Editing a minibinder against a bacterial HTH TetR-type domain-containing protein

Target sequence: MAAKTAQTSRGEQAKQQLLEAAIEIFGKFGLEGATTRNIAQHAQQNIAAIAYYFGSKEGLYLAVIQHIADRLKAEFSPLIEDVDHFFAETPKPYPQEQILAFIHQGIVSYNRLIFEKSSINISRIMSHEQLTPTEAYSVMHEQGLAPIYSRINKLIANYIGADERQTSTQIHTHALLGEILSFRLAREALLRQTGWDNIGAKEYELINQVLSQHINLLLNGLRQK

Starting binder: DNITFEYSSKVLLEKEFEHKGKKYIVTVSRKKYEFRNEDNGKVSTFTYYQLTVDELDSDDDDFLELLIVGFTLESLAKRVKRYAEENR

A model of the two together, with the target as the first chain:
């Protein structure tokens, strides 16, 4: 009993160490550039451990994608539950100020993923999957991204008075989220334009204020159509 | 409806500290968004608490060292304690 429990806990710790190392190495080098040797060395584990726990580099990559989906689910579940409850229990017409508040709550949660150092390699893996999707993309999308996107899109659609199934509505949602993502993707251009050495707490606060203004102006302008 | 937006931020704590030879600044802030329906006077408020840790004089990483958000001070404190236990 105690020996089996300790062995199981040690095995779970080894899997977690490999997973954390894989996130860093896949984030830096991509799936093709990563090797099981580099991942095992980074995790301080025997190279055979990857085959034992995950079957292959590709099996480990799928486990990383599953981990990302689980993290997205956990981060956004409170918002999703509150939004679902609101639409189920609130009589029409929906209070528009509350819909806008939910949209900004989602943006705050998304900003954490973009600007937090511990999320940088996860963000890199997600971006690479968007540009060069593998079979694993279906897991990330269905379990992680789609539930979040669905609710943000529904909120935006209701706020601007559009049908959430319209392609134009979906493009608005995509573009709005793209404004936030640009601070990851075009970061170097921003630093050179502003003269900033980095994006620390002060820079993050200013970016957040500007993004909040942009989002309000954009959404309110779309309602006036 | 005509919805207007107001954002405010208040620093609750700001402190420099040193760890393993490097200097850091920790900031705790309260962030408040207020959405006012100018047609009926109704207001929705979204408040959250944020902890950031930033390394002073960093050469390498250009991102925040740590960003933790809680929708109450209690929830922020619990998330900070949990992070500290998992990483120290």
């Amino acid at each position: 009993m105690a020996a089996k429990t300790a062995q199981t806990s040690r095995g779970e710790q080894a899997k977690q160490q490999l997973l954390e190392a894989a996130i860093e190495i896949f984030g830096k080098f991509g799936l093709e550039g990563a090797t099981t040797r580099n991942i095992a060395q980074h995790a301080q584990q025997n190279i055979a451990a990857i085959a034992y726990y995950f079957g292959s580099k590709e099996g480990l990559y799928l486990a990383v994608i599953q981990h990302i989906a689980d993290r997205l689910k956990a981060e956004f579940s409170p918002l999703i539950e509150d939004v679902d409850h609101f639409f189920a229990e609130t009589p029409k017409p929906y209070p528009q100020e509350q819909i806008l508040a939910f949209i900004h709550q989602g943006i705050v949660s998304y900003n954490r993923l973009i600007f937090e150092k511990s999320s940088i390699n996860i963000s890199r893996i997600m971006s690479h999957e968007q540009l060069t999707p593998t079979e694993a993309y279906s897991v990330m999308h269905e379990q992680g991204l789609a539930p979040i996107y669905s609710r943000i899109n529904k909120l935006i659609a209701n706020y601007i008075g559009a049908d959430e199934r319209q392609t134009s509505t979906q493009i608005h949602t995509h573009a709005l989220l793209g404004e936030i993502l640009s601070f990851r993707l075009a970061r170097e251009a921003l630093l050179r334009q502003t003269g900033w050495d980095n994006i620390g707490a002060k820079e993050y606060e200013l970016i957040n204020q500007v993004l909040s203004q942009h989002i309000n102006l954009l959404l309110n302008g779309l309602r006036q159509k | 409806d005509n919805i207007t937006f107001e954002y405010s931020s208040k620093v609750l704590l700001e402190k420099e500290f040193e760890h393993k030879g490097k200097k850091y600044i920790v900031t705790v802030s309260r962030k408040k968004y207020e959405f006012r329906n100018e047609d009926n006077g109704k207001v929705s408020t979204f408040t959250y608490y944020q902890l950031t840790v930033d390394e002073l004089d960093s050469d390498d990483d250009d991102f925040l060292e740590l960003l933790i958000v809680g929708f109450t001070l209690e929830s922020l404190a619990k998330r900070v304690k949990r992070y500290a236990e998992e990483n120290r």

Binding was never measured; all structures and outcomes here were computed predictions.

Round 1. The binder edits were R to K at position 36 and F to E at position 63. R36 had no lasting target contact, and F63 lay against target K117. The pair was annotated as probably neutral for binding, leaving the starting design as the running best. K36 stayed off the interface, and E63 met K117 without forming a salt bridge.

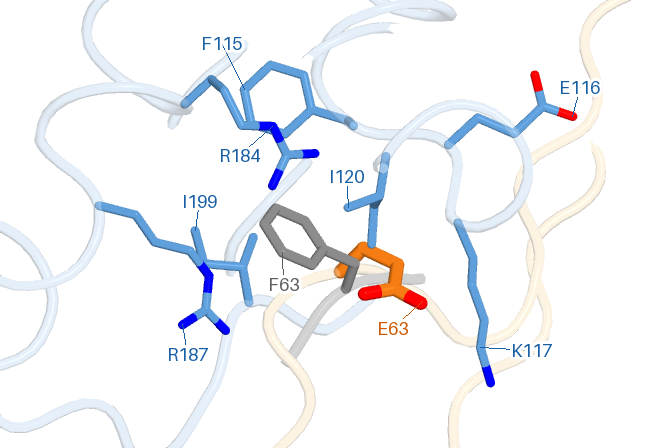
F to E at position 63 near target K117 and R187, with the old side chain gray, the new one orange and target residues blue. Here and below, any dashes link polar atoms that lie close in one sampled model; some don't hold up in repeat predictions, and the text doesn't count them.

Round 2. The edits were K to R at position 31, Q to G at 50, D to E at 62 and F to V at 71. K31 formed a salt bridge with target E205; the others grazed target Y204, N198 and Q105, respectively. Predicted affinity was compromised, and the set was dropped. The binder could not be placed reliably, so the cause remained unclear.

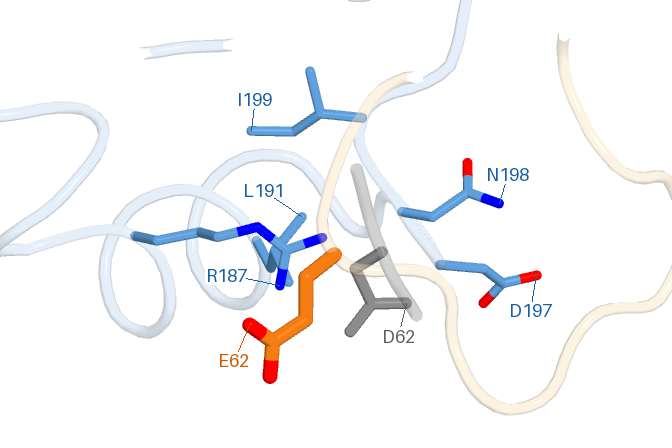
D to E at position 62, with target R187, D197 and N198.

Round 3. The edits were V to Y at position 43, D to Y at 62 and E to W at 65. The old residues brushed target E97, N198 and K117, respectively. Predicted binding stayed put, and none was kept. Both Y62 and W65 leaned on K117, but an exposed lysine may offer large rings little burial.

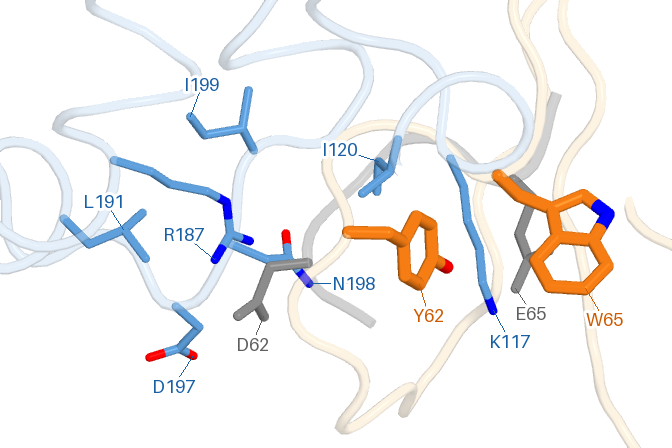
D to Y at position 62 and E to W at 65, with target K117, R187 and N198.

Round 4. The edits were N to K at position 37 and R to W at 79. N37 hydrogen-bonded to target E97, while helix residue R79 paired with target E75. Modelled binding went down, and both were discarded. No trustworthy pose emerged, though tryptophan's inability to form the E75 salt bridge could have contributed.

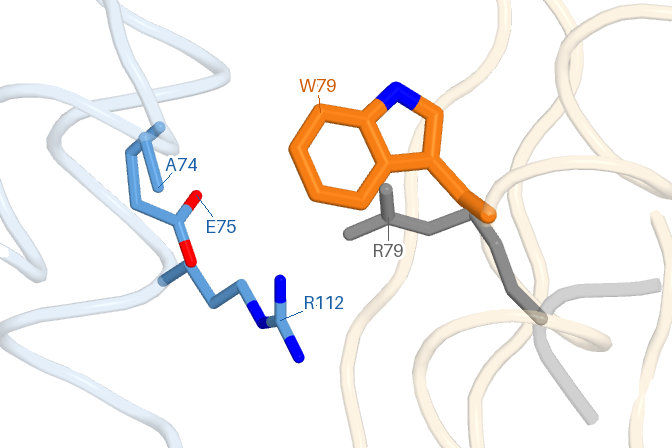
R to W at position 79, with target A74, E75 and R112.

Round 5. The edits were F to M at position 5 and L to M at 66. F5, on the first strand, rested against target S212 and N216; L66 had no regular partner. The change was probably neutral for binding and was not retained. M5 kept both contacts and reached target H104, suggesting that a ring was unnecessary there. M66 only skimmed target E116.

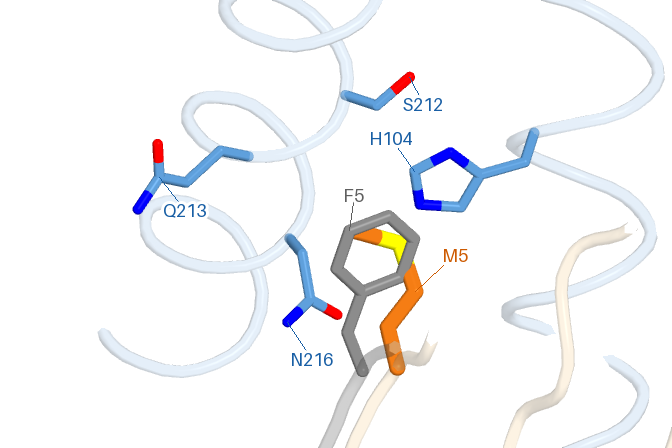
F to M at position 5, with target H104, S212 and N216.

Round 6. The edits were D to W at position 1 and I to N at 3. D1's backbone hydrogen-bonded to target R223, and I3 nestled among target Q96, E97, L100 and Y159. Predicted affinity was unaltered, so the running best stood. W1 took over much of that patch, while N3 hydrogen-bonded to target Y159, N216 and N220. Gains and losses may have cancelled.

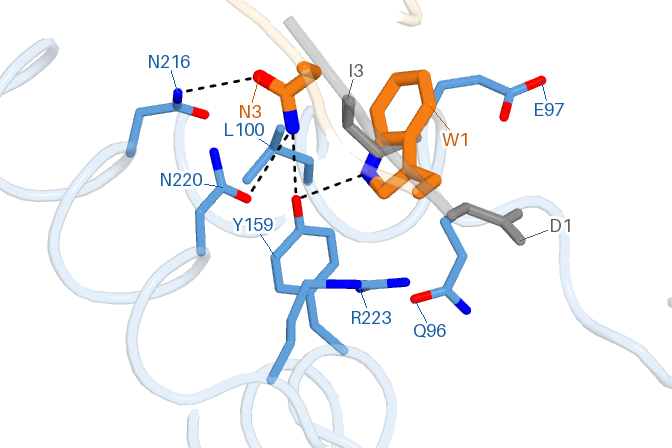
D to W at position 1 and I to N at 3, with target Y159, N220 and R223.

Round 7. The edits were N to H at position 2 and E to L at 65. N2 was off the interface, and E65, on the fourth strand, grazed target K117. Predicted binding went up, making this the running best. H2 found no partner, but L65 settled against target G200, A201 and Y204 and made a backbone hydrogen bond with K117. Binder D54 also engaged G200 and A201. Leucine plausibly suited this largely nonpolar patch better than glutamate.

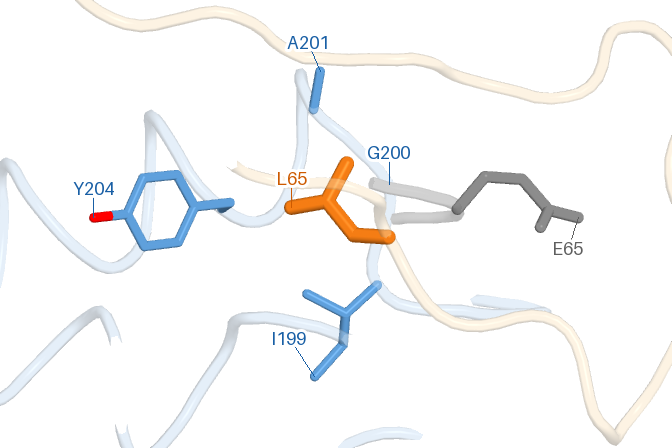
E to L at position 65, with target G200, A201 and Y204 and the old binder overlaid on the new pose.

Round 8. The edits were F to W at position 5, T to V at 52 and D to E at 59. F5 touched target S212 and N216, T52 touched target A201, and D59 had no stable contact. Modelled binding held level, and the edits were set aside. W5 traded S212 for target L217 and V52 kept A201, so extra bulk at position 5 apparently bought little.

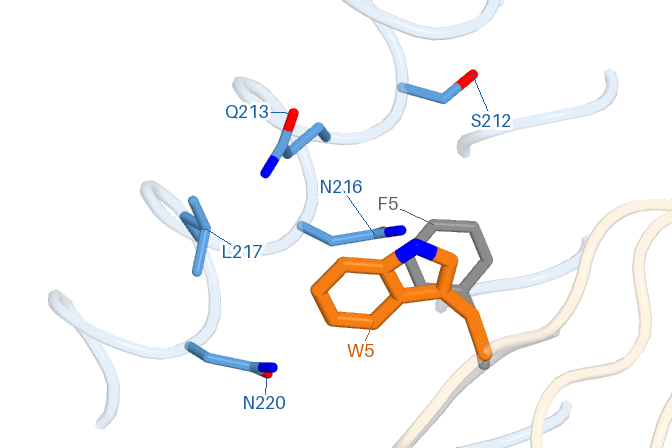
F to W at position 5, with target S212, N216 and L217.

Round 9. The edits were F to V at position 5, F to L at 46 and F to E at 63. F5 contacted target S212 and N216, F46 covered target H104, Q105 and V108, and F63 now lay against target N198. The result was probably a better binder and became the running best. V5 retained N216, L46 retained H104 and Q105, and E63 formed a salt bridge with target K117. That pairing may have helped, but the same edit had brought no gain in round 1, so it could not take sole credit.

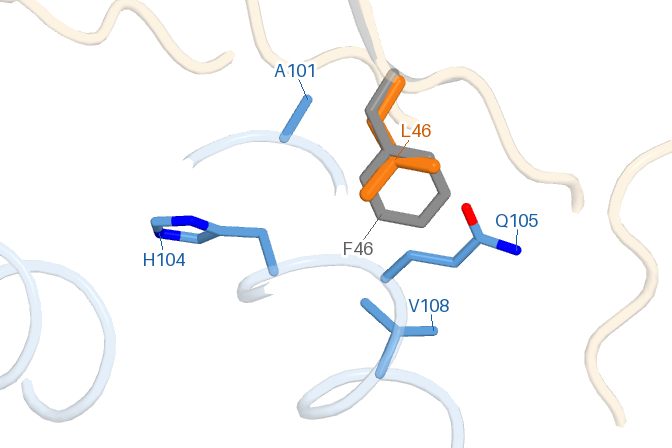
F to L at position 46, with target H104, Q105 and V108.

Round 10. The edits were N to Y at position 37, D to S at 60 and R to T at 82. N37 hydrogen-bonded to target E97, D60 brushed target N198, and R82 had no lasting contact. Predicted affinity was severely compromised, and the set was rejected. Y37 still bonded to E97, while binder S44 lost its hydrogen bond to target Q98. The contacts did not explain so large a drop.

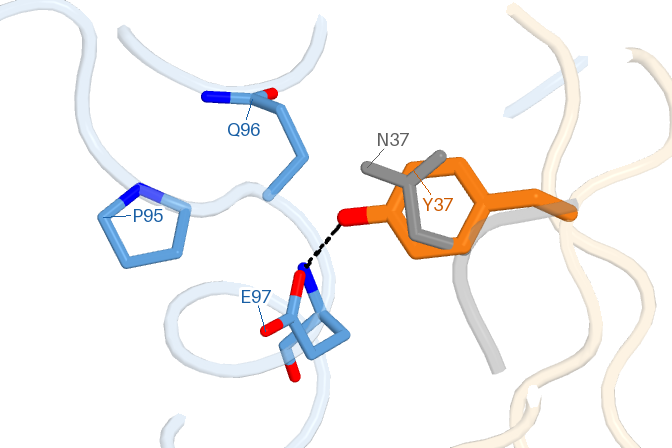
N to Y at position 37, with target P95, Q96 and E97.

Round 11. The edits were K to R at position 31 and L to M at 46. K31 paired with target E205, and L46 sat against target H104 and Q105. Predicted binding went down, and neither was kept. Both replacements preserved those contacts, but binder L65 lost its backbone bond with target K117. The longer side chains may have shifted the sheet.

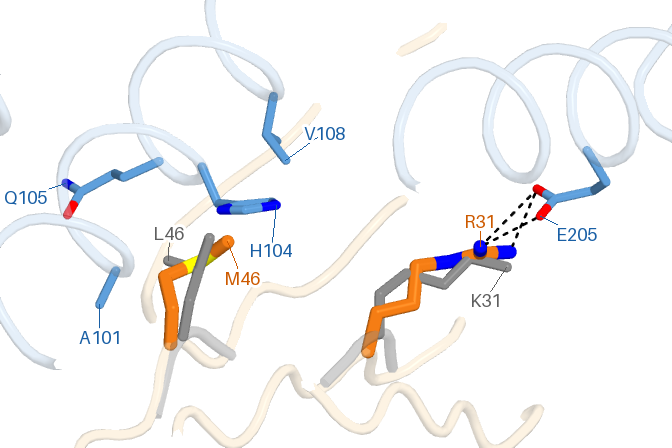
K to R at position 31 and L to M at 46, with target H104, Q105 and E205.

Round 12. The edits were I to R at position 25, S to A at 44, D to K at 60 and L to I at 67. I25 was off the interface, S44 hydrogen-bonded to target Q98, D60 grazed target N198, and L67 touched target E116 and Y204. Modelled binding rose, and all four entered the running best. R25 remained unengaged, and A44 touched Q98 without the bond. K60 met target D197, and I67 added backbone hydrogen bonds to target R112 and E116. Lysine beside an acid and a strand-favoring isoleucine were both plausible contributors.

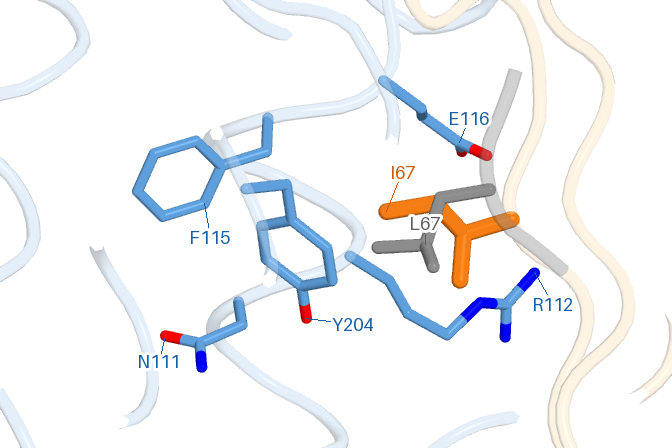
L to I at position 67, with target R112, E116 and Y204.

Round 13. The edits were E to Y at position 63 and R to E at 88. E63 held the salt bridge with target K117, and R88 had no regular partner. This was probably a worse binder and was dropped. Y63 touched target K117, R187 and N198, and E88 stayed free. Losing the charge at 63 likely mattered, although binder E55 picked up a bridge to K117.

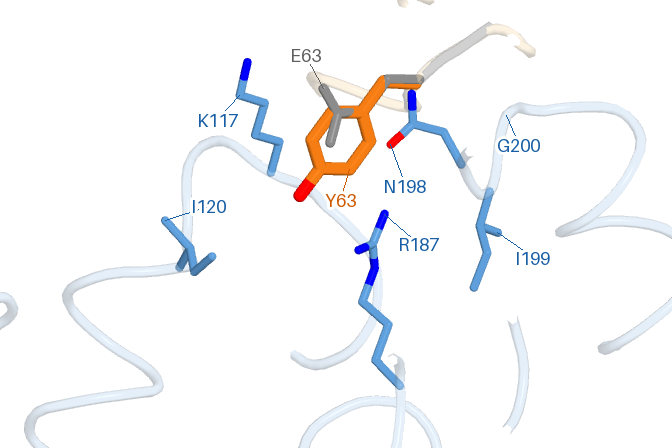
E to Y at position 63, with target K117, R187 and N198.

Round 14. The edits were D to G at position 1 and I to V at 3. D1 sat near the like-charged target E97, and I3 contacted target Q96, E97, L100 and Y159. Predicted affinity was unaltered, and the running best remained. V3 kept the same neighbors and G1 removed the repulsion, but binder R79 lost its bridge to target E75, perhaps offsetting any benefit.

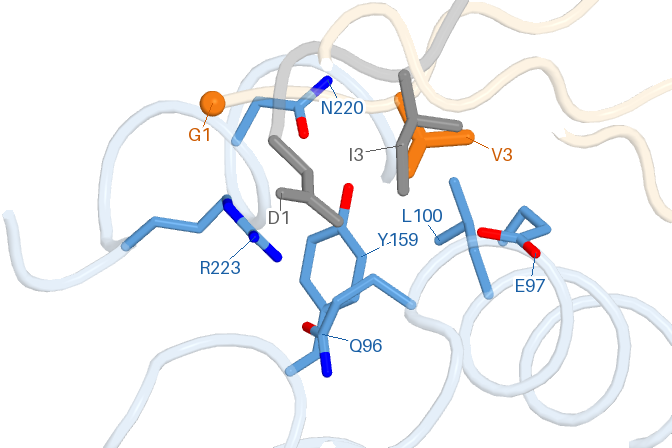
D to G at position 1 and I to V at 3, with target E97, L100 and Y159.

Round 15. The edits were N to D at position 37 and K to R at 42. N37 hydrogen-bonded to target E97, which K42 only brushed. Predicted binding stayed put, and the pair was not adopted. D37 placed a negative charge beside E97, while R42 formed a salt bridge with it, possibly in compensation.

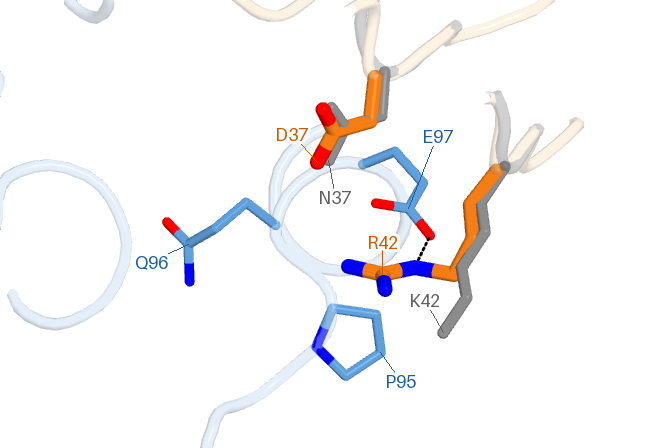
N to D at position 37 and K to R at 42, with target P95, Q96 and E97.

Round 16. The edits were E to M at position 63 and L to F at 65. E63 paired with target K117, and L65 now made backbone bonds to target K117 and S118. Modelled binding fell, and both were discarded. M63 could not form the salt bridge, F65 lost S118, and binder K60 lost target D197. As in round 13, removing the acid may have loosened this edge.

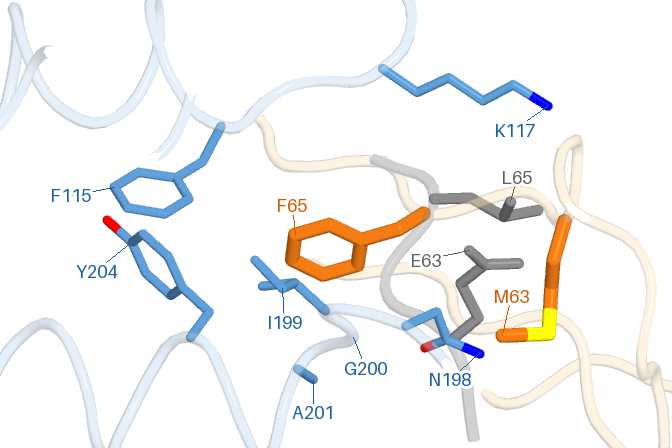
E to M at position 63 and L to F at 65, with target K117, G200 and Y204 and the old binder overlaid on the new pose.

Round 17. The edits were F to Q at position 35, L to F at 65, I to L at 68 and R to K at 88. F35, on the second strand, covered target E97, L100, A101 and H104. L65 bonded to target K117 and S118, I68 skimmed target R112, and R88 was free. This was probably a far worse binder and was rejected. Q35 lost E97 and H104, while the other replacements largely kept their contacts. A polar amide on this partly hydrophobic patch was the likeliest cause, though it was never tested alone.

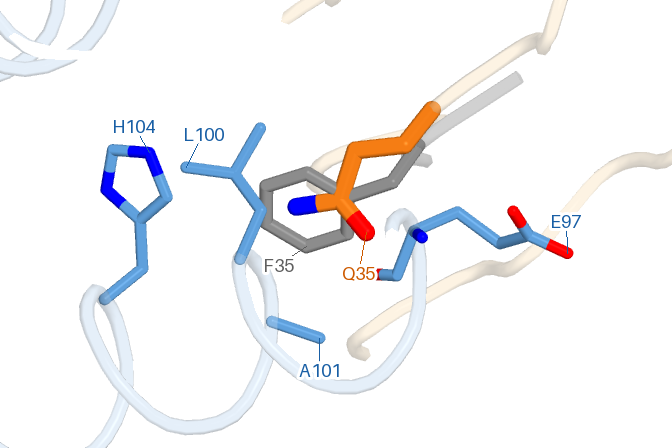
F to Q at position 35, with target E97, L100, A101 and H104.

The overall best came from round 12 and carried the edits of rounds 7, 9 and 12. It was predicted to bind far better than the start, with a confidently modelled interface.

Final binder: DHITVEYSSKVLLEKEFEHKGKKYRVTVSRKKYEFRNEDNGKVATLTYYQLTVDELDSDKDDELLLIIVGFTLESLAKRVKRYAEENR

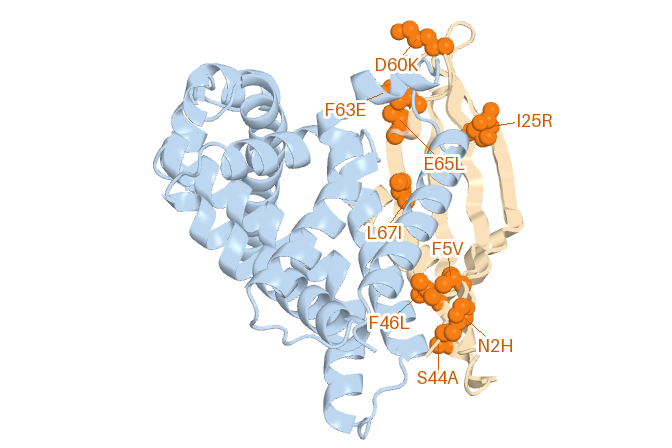
The final complex, with the target pale blue, the binder pale orange and side chains differing from the start as orange spheres.

The predictions favored a binder sheet with nonpolar side chains against the target's helices: F35 over target L100, A101 and H104, L46 beside target H104 and Q105, and Y48 on target V108. Along the fourth strand they favored aliphatic L64, L65 and I67, with backbone bonds to target R112 and E116 through S118. Binder positions 3 and 5 tolerated several side chains.

Around this core, the favored design matched charges, placing binder K31 at target E205, E63 at target K117, R79 at target E75 and K60 near target D197. With the caveat that edits always came in groups, the predictions argued against a polar residue at binder position 35, phenylalanine at 65, arginine at 31, lysine or tyrosine at 37, and removing the acid at 63 once its salt bridge had formed.